Antibody Fv design against a Sphingobacteriaceae N-acetylglucosamine kinase

This site asked a binder to cover a patch of small and nonpolar residues while also satisfying charges of both signs. On the target, an N-acetylglucosamine kinase from Sphingobacteriaceae, a loop ran into a helix through proline, alanine and glycine, with lysine, arginine, glutamate and aspartate close by. Small residues allow a close approach, but a charged group that loses its water generally needs a partner in return.

Target sequence: MVSNALTTVFRNAFIDVENDAIGSAYATCGNDKGFTCVLGSGSNIAFFDGTSVQYGNQGLGFILGNEGSGAWFGKELVTSFLYGTMPAGLRKAFKEEYKVDKEVIIENVYQRPMPNIYLSSFAPFMEQRRNDPFIEELLSSGLDKFVVTHLLPYADHRKYPCHFVGSIAWHFKDVITAVCKKHHITVGKILARPIGELMEYIQRSGGIQA

Starting antibody Fv: VH: QVQLQESGAEVMKPGASVKISCKATGYTNTDDFTEWVKQRPGHGLEWIGEIAIEYGVAYYNEKFKGKATFTADTSSNTAYMQLSSLTSEDSAVYYCAREELETEYWGQGTTLTVSS VL: DIELTQSPATLSVTPGDSVSLSCRASQSIRNSLHWYQQKSHESPRLLIKYANSLESGIPSRFSGSGSGTDFTLSINSVETEDFGMYFCQQFYGSSLTFGGGTKLEIK

Modelled complex:
Amino acid sequence: MVSNALTTVFRNAFIDVENDAIGSAYATCGNDKGFTCVLGSGSNIAFFDGTSVQYGNQGLGFILGNEGSGAWFGKELVTSFLYGTMPAGLRKAFKEEYKVDKEVIIENVYQRPMPNIYLSSFAPFMEQRRNDPFIEELLSSGLDKFVVTHLLPYADHRKYPCHFVGSIAWHFKDVITAVCKKHHITVGKILARPIGELMEYIQRSGGIQA
Amino acid sequence: QVQLQESGAEVMKPGASVKISCKATGYTNTDDFTEWVKQRPGHGLEWIGEIAIEYGVAYYNEKFKGKATFTADTSSNTAYMQLSSLTSEDSAVYYCAREELETEYWGQGTTLTVSS
Amino acid sequence: DIELTQSPATLSVTPGDSVSLSCRASQSIRNSLHWYQQKSHESPRLLIKYANSLESGIPSRFSGSGSGTDFTLSINSVETEDFGMYFCQQFYGSSLTFGGGTKLEIK
């Protein structure tokens, strides 16, 4: 008998959800209660009660929400670049690395498909410059905004561990740990992708019965 | 042709303020930045900061916060730098620079002499 | 702050010599480096952008190389109009700084 976690992973090609909340819950929480936060191209949070996932507020999408996601950080980078609030050195480096101007950015965001993927493609700029003061503040404020907006409204947010999954979570786990410490949140696992941990979970749980 | 024209040389007394202008002509791009650079003999080049003329958004080198203030007049395509509370250490040549179509152009320099 | 150290401070050469000027960054700046020339009584002029891209109108005897922390400006067969000051500038992070300069002078 195939587990719900395994079935969910293999159905991802047919599901209109960027984040695999059930698979992520099994990969992080296992059989225990906890929160699972996805920080990839988009962002979300769910609570796992040990058996099923309770979806919280689904958020406002990449235009209005997805706080702390690649698309959200990409939007902040692009807007600071275009409005000139990005520090001069970073702005010159950003222009050279991506070969962009206002017309190119407006076309890709408003006139071409998948603007959320386009926006998230700028996130690596932050990893390269992890110790830059502007980048540190952007990362800290963005990940703080995710925690304040989506995690703190849960009354039990300090009672259970909070796990993180996705490329943003993995590459900026030091920032996540600091933000969570500020809010007295217990950090659980931080994973780049859930599939490897999910396969280990299935194996440890006795596998599939014929 | 593309050109940056700075205001003429200034002789000022300590404690005064001065406003240096940088007028761009032949430019077609309004979303670029005007940069300001200080050069004293023996000190090389120091970046003072920049201003986006279209939005008036300025970024300053920490060393020059409180000393330099940038403004801009979009209708005349002119950037301004005001230097306040002048001392002899402000005696220098001040340059503006701006990019047009991936080419960087520089003003001719404004010599400021602060003496009593 | 990212410091740029230029060496040598002064380089004395005869026209026709080929020379190399060094700029070293205190940390990796990838390719976020420009080279400027400033002749006596003139404004600075951009020579090389992004470490190795020749600015329009600059003679091909100038070239730039390097990435990360070590950068080189090369001049093949120095001409009399090339004497003056040379500065590197970094724009990798929020801090934007110039090197102290190398004076290229006639021997």

Every structure and outcome here was computed rather than measured, with each effect judged by how a predicted interface scored. Numbering runs sequentially along each chain and follows no antibody scheme. Binder residues are marked VH or VL, and unmarked residues belong to the target. Each trial was made on the best design so far, called the template.

At the start, VH lay against the stretch from Tyr83 to Ala88, and its glutamates paired with Arg91, Lys92 and Lys95. VL Phe91 covered Gly89, Lys92 and Ala93 on the helix, while VL Arg30, VL Tyr92 and VL Ser94 met a second stretch containing Gln128, Arg129 and Asp132.

The first trial put alanine in place of VH Phe33, threonine in place of VL Gly93 and asparagine in place of VL Ser94, and computed binding went down. VH Phe33 had rested on Gly84 and Arg91, and VL Ser94 had hydrogen-bonded to Asp132 through both backbone and side chain. VL Gly93 had made only glancing contact. Losing the ring or the small hydroxyl could have mattered, but the variant could not be placed reliably on the target, so the cause stayed open.

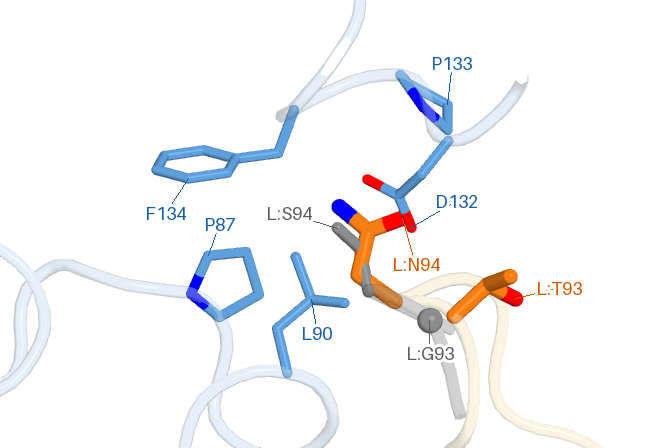
Asparagine in place of VL Ser94 and threonine in place of VL Gly93 are shown near Pro87, Leu90 and Asp132, with old side chains gray, new ones orange and target residues blue. The close-ups each come from a single predicted structure, whose polar contacts are dashed; the discussion ignores those that don't recur across predictions.

Tyrosine in place of VH Asp32, arginine in place of VH Glu50 and arginine in place of VL Tyr92 together scored below the template. VH Glu50 had formed a salt bridge with Arg91, VL Tyr92 had lain against Arg129, and VH Asp32 had lacked a consistent partner. Both new arginines might have faced like charges, although no dependable binding geometry emerged to show this.

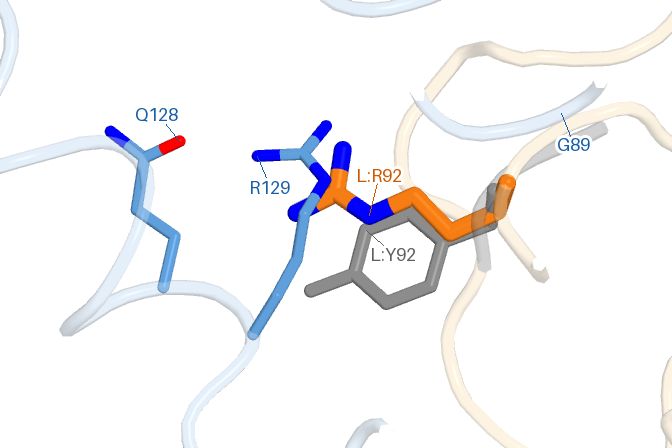
Arginine in place of VL Tyr92 is laid onto the earlier design's pose beside Gly89, Gln128 and Arg129.

Lysine in place of VL Arg30 left computed binding essentially unchanged. In CDR-L1, the arginine had touched Gln128 while sitting near the like charge of Arg129. The lysine kept the Gln128 contact, added a hydrogen bond to it and formed a salt bridge with Glu97. These attractive-looking contacts brought no net gain, and the replacement was not kept.

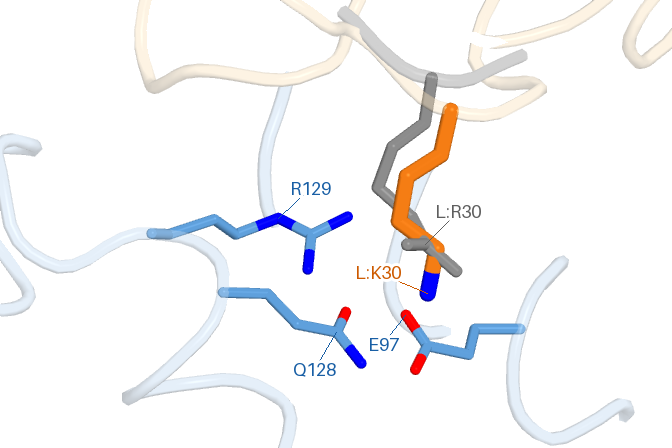
Lysine in place of VL Arg30 is shown with Glu97, Gln128 and Arg129.

With alanine in place of VH Asp31, asparagine in place of VL Arg30 and glutamine in place of VL Ser32, the modelled interaction got much weaker. VH Asp31 had only grazed Lys102, as VL Ser32 had Ala93 and Arg129. CDR-L1 lost a long, positive side chain beside Gln128 and gained bulk near the helix, but the predicted complex was too uncertain to show the consequences of either change.

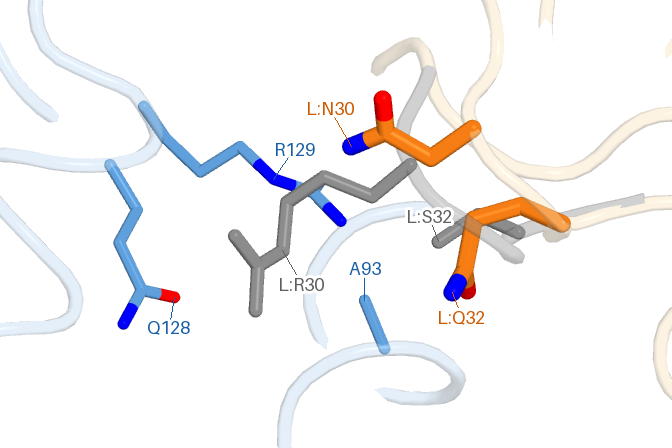
Glutamine in place of VL Ser32 and asparagine in place of VL Arg30 appear with Ala93, Gln128 and Arg129.

Asparagine in place of VL Arg30, paired with isoleucine in place of VL Tyr92, scored far below the template. Both original residues had contacted Gln128, the tyrosine through a hydrogen bond to its backbone. No trustworthy arrangement was found for the variant. A branched isoleucine may have been a poor substitute for a flat ring against Arg129, though its effect could not be separated from that of the asparagine.

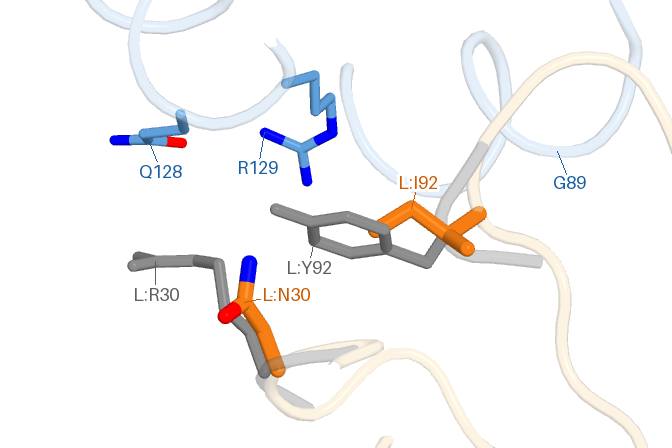
Isoleucine in place of VL Tyr92 and asparagine in place of VL Arg30 are laid onto the earlier design's pose near Gly89, Gln128 and Arg129.

The next trial combined valine in place of VH Tyr55, histidine in place of VH Val57 and leucine in place of VL Ser94, and computed binding went down sharply. The CDR-H2 residues had rested on Tyr83 and Thr85, respectively. Leucine could not supply the serine's side-chain hydrogen bond to Asp132, a plausible cost, but the new contacts could not be established. The starting design remained the template.

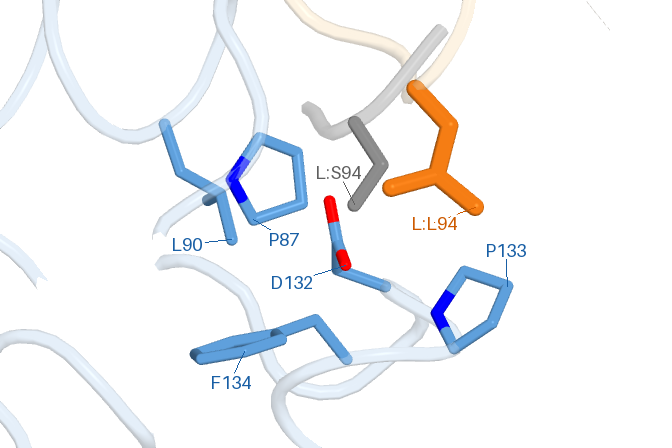
Leucine in place of VL Ser94 is shown among Pro87, Leu90, Asp132, Pro133 and Phe134.

With arginine in place of VH Tyr55 and phenylalanine in place of VL Tyr92, computed binding went up sharply. Where VH Tyr55 had leaned on Tyr83, the arginine lay against Gly84 and hydrogen-bonded to its backbone, a natural role for a long hydrogen-bond donor beside a loop. The phenylalanine gave up the hydrogen bond to Gln128, but packed against Gln128 and Arg129 and kept its own backbone bond to Arg129.

Elsewhere, VH Glu50 and VH Tyr59 gained hydrogen bonds to the backbone of Ala88 and Thr85, respectively, and VL Arg30 gained a salt bridge with Glu97. This suggested that the wider interface had resettled, and neither replacement could take the credit alone. Both passed into the template.

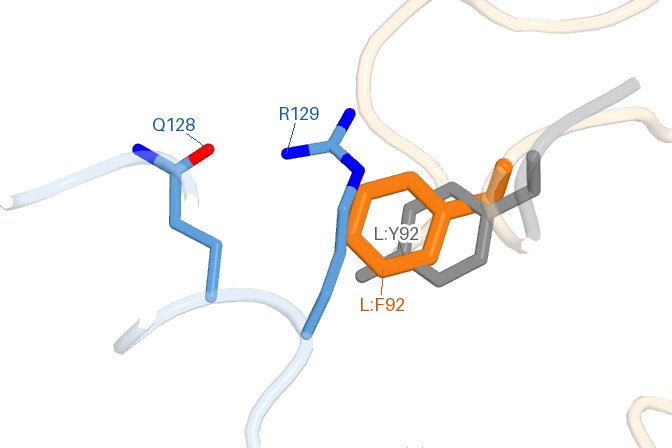
Phenylalanine in place of VL Tyr92 is shown beside Gln128 and Arg129.

Threonine in place of VL Asn31, arginine in place of VL Phe92 and isoleucine in place of VL Leu96 made the modelled interaction weaker. The threonine brushed Glu96 much as before, and the isoleucine sat more firmly on Gly89. The arginine paired with Glu97 and bonded to the Gln128 backbone, but it also brought positive charge close to Arg129, while VL Ser94 lost contact with Leu90. Those costs may have outweighed the new bonds.

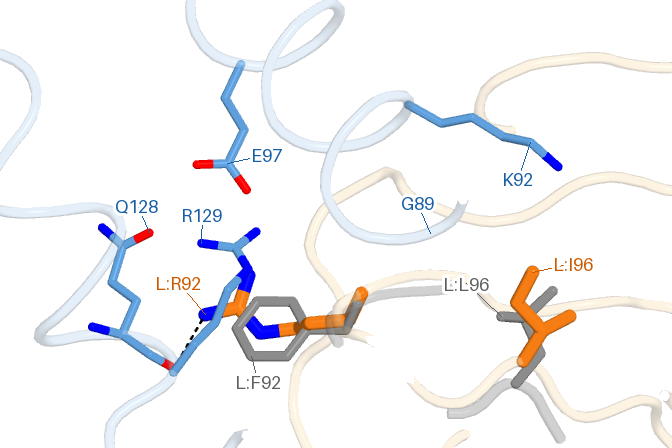
Arginine in place of VL Phe92 and isoleucine in place of VL Leu96 appear with Gly89, Lys92, Glu97, Gln128 and Arg129.

Asparagine in place of VH Asp31, tried alone, scored above the template. The aspartate in CDR-H1 had held no lasting contact, whereas the asparagine lightly touched Tyr83, Gly84 and Arg91, and VH Arg55 now packed against Tyr83. A neutral amide is easier to draw out of water than a carboxylate, which may have let this edge of the binder approach the target. The replacement was carried forward.

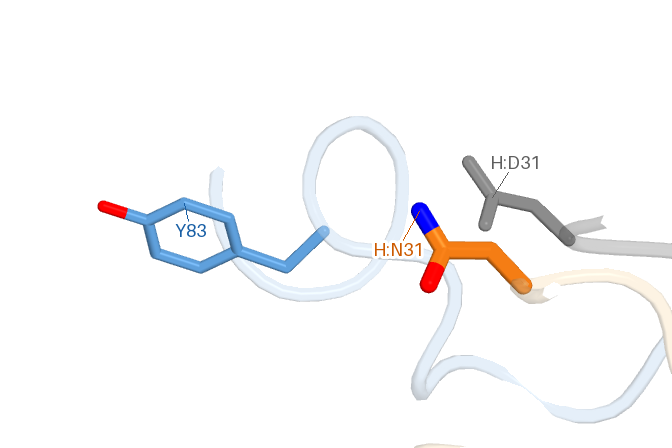
Asparagine in place of VH Asp31 is shown with Tyr83.

Leucine in place of VH Asn31 and alanine in place of VH Asp32 sent computed binding down steeply. The leucine merely skimmed Leu82, and the alanine lost a salt bridge that VH Asp32 had by then formed with Arg91. VH Phe33 shifted from Met86 and Ala88 to Gly84 and Arg91, and VH Val57 left Thr85, although VH Glu35 gained a salt bridge with Lys92. The polar pair may have helped to position VH along the target loop.

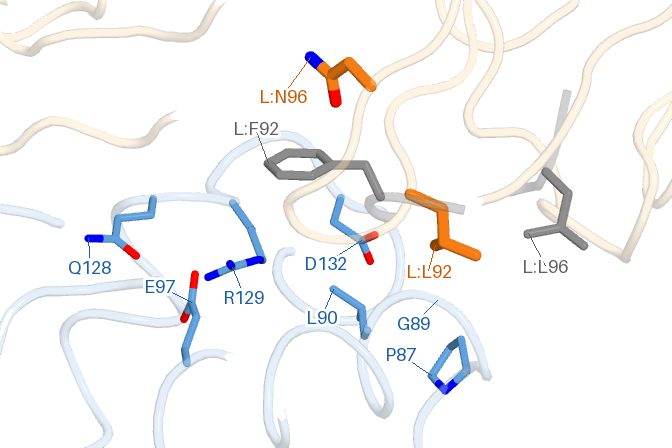
Leucine in place of VL Phe92 and asparagine in place of VL Leu96, from the separate trial described next, are shown near Gly89, Gln128 and Arg129.

Just before that trial, on the same template, tyrosine in place of VH Arg55, leucine in place of VL Phe92 and asparagine in place of VL Leu96 had made the modelled interaction much weaker. This removed the arginine bonded to the Tyr83 backbone and the ring against Gln128 and Arg129, and put a polar group near Gly89. The variant had no reliable placement, so the loss could not be apportioned. Neither variant was kept.

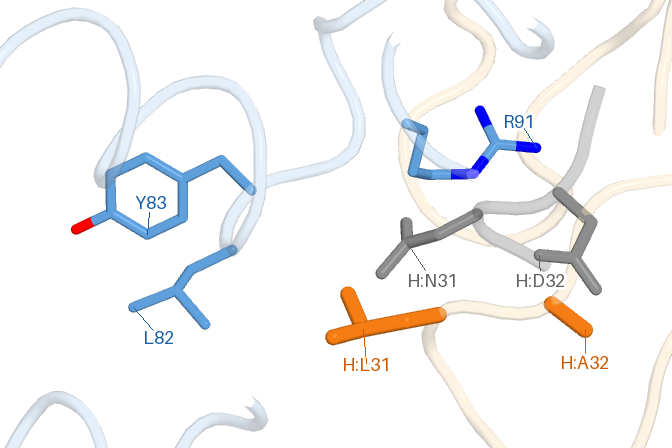
Leucine in place of VH Asn31 and alanine in place of VH Asp32 appear with Leu82, Tyr83 and Arg91.

Serine in place of VL Arg30, on its own, scored far below the template. The arginine had lain against Glu97 in a salt bridge, whereas the serine found no stable partner. VL Asn31 also lost its packing on Glu96, VH Phe33 on Ala88 and VH Val57 on Thr85. Since lysine had been tolerated here, reach and positive charge seemed to be what the position needed.

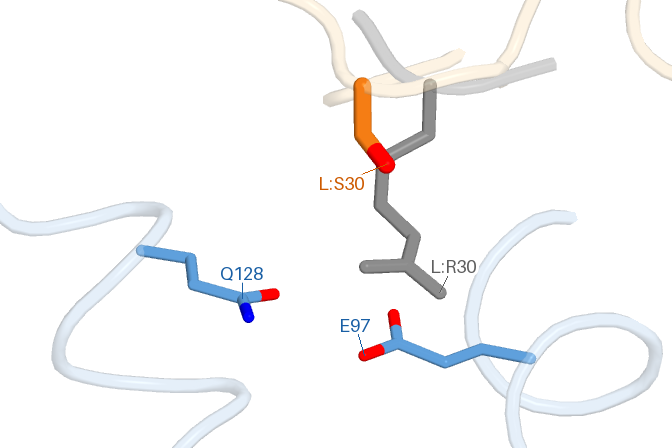
Serine in place of VL Arg30 is shown with Glu97 and Gln128.

With tyrosine in place of VH Asn31 and glutamine in place of VL Phe92, computed binding went down. The tyrosine made only faint contact with Tyr83 and Gly84, and VH Asp32 lost its salt bridge with Arg91. The glutamine hydrogen-bonded to Arg129 but did not reproduce the ring's packing, which may have been worth more than the added bond. The template stayed as it was.

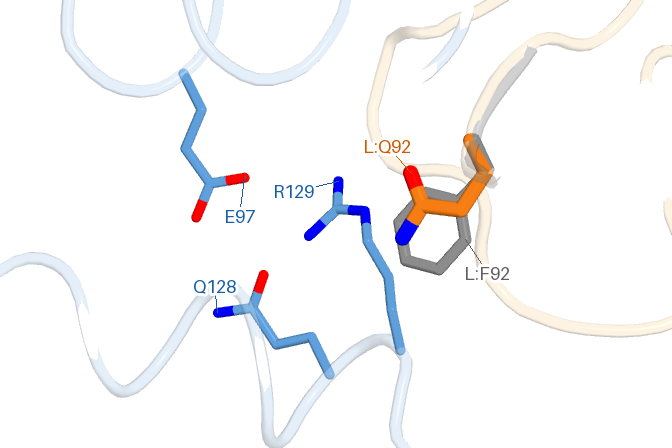
Glutamine in place of VL Phe92 is shown near Glu97, Gln128 and Arg129.

Lysine in place of VL Arg30, asparagine in place of VL Ser32 and threonine in place of VL Gly93 made the modelled interaction stronger. The lysine preserved the Glu97 salt bridge and hydrogen-bonded to Gln128. Where the serine had only grazed Ala93, the longer asparagine packed against it and bonded to Arg129, while the threonine remained as peripheral as the glycine. VL Phe91 gained contact with Ala93, and VH Asp32 lost its bridge to Arg91. A closer CDR-L1 fit was a plausible explanation, though no replacement was isolated here. All three were kept.

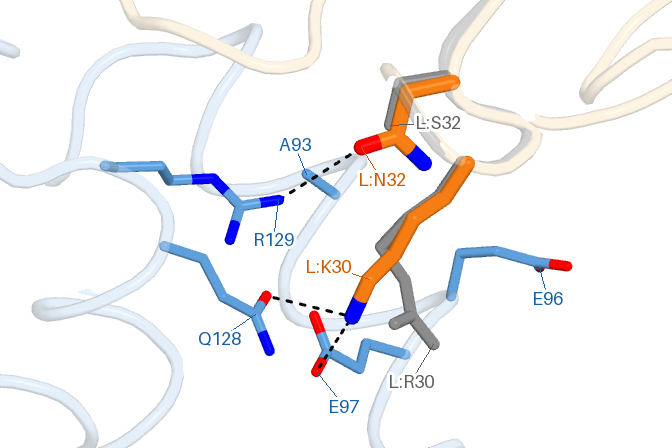
Lysine in place of VL Arg30 and asparagine in place of VL Ser32 appear with Ala93, Glu96, Glu97, Gln128 and Arg129.

That design was the best overall, scoring far above the start with a confidently predicted interface. It carried VH Asn31, VH Arg55, VL Lys30, VL Asn32, VL Phe92 and VL Thr93.

Final design: VH: QVQLQESGAEVMKPGASVKISCKATGYTNTNDFTEWVKQRPGHGLEWIGEIAIERGVAYYNEKFKGKATFTADTSSNTAYMQLSSLTSEDSAVYYCAREELETEYWGQGTTLTVSS VL: DIELTQSPATLSVTPGDSVSLSCRASQSIKNNLHWYQQKSHESPRLLIKYANSLESGIPSRFSGSGSGTDFTLSINSVETEDFGMYFCQQFFTSSLTFGGGTKLEIK

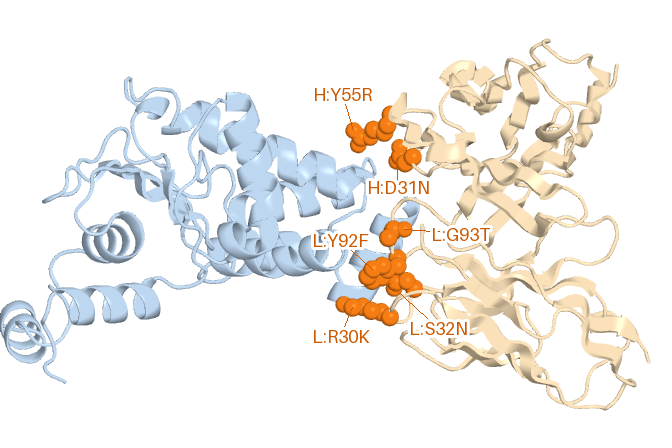
The whole final complex is shown with the target pale blue, the binder pale orange and the side chains that differ from the start as orange spheres.

The predictions favored aromatic cover for the loop and helix: VH Phe33 over Met86 to Ala88, VH Tyr59 on Pro87 and Phe134, VL Phe91 on Gly89, Lys92 and Ala93, and VL Tyr50 on Lys92 and Glu96. Hydrogen bonds accompanied this packing, from VH Glu50, VH Arg55 and VH Tyr59 to target backbone, from VL Asn32 to Arg129 and from VL Ser94 to Asp132. The clearest preferences, drawn from single replacements, were a long positive side chain at VL position 30, facing Glu97, and asparagine over aspartate at VH position 31. Arginine at VH position 55 and phenylalanine at VL position 92 were favored as a pair.

The predictions argued against a short, neutral residue at VL position 30. On the weaker evidence of combined replacements, they also disfavored a nonaromatic residue at VL position 92, a larger one at VL position 94, a bulky hydrophobic one at VH position 31 and a charge reversal at VH position 50.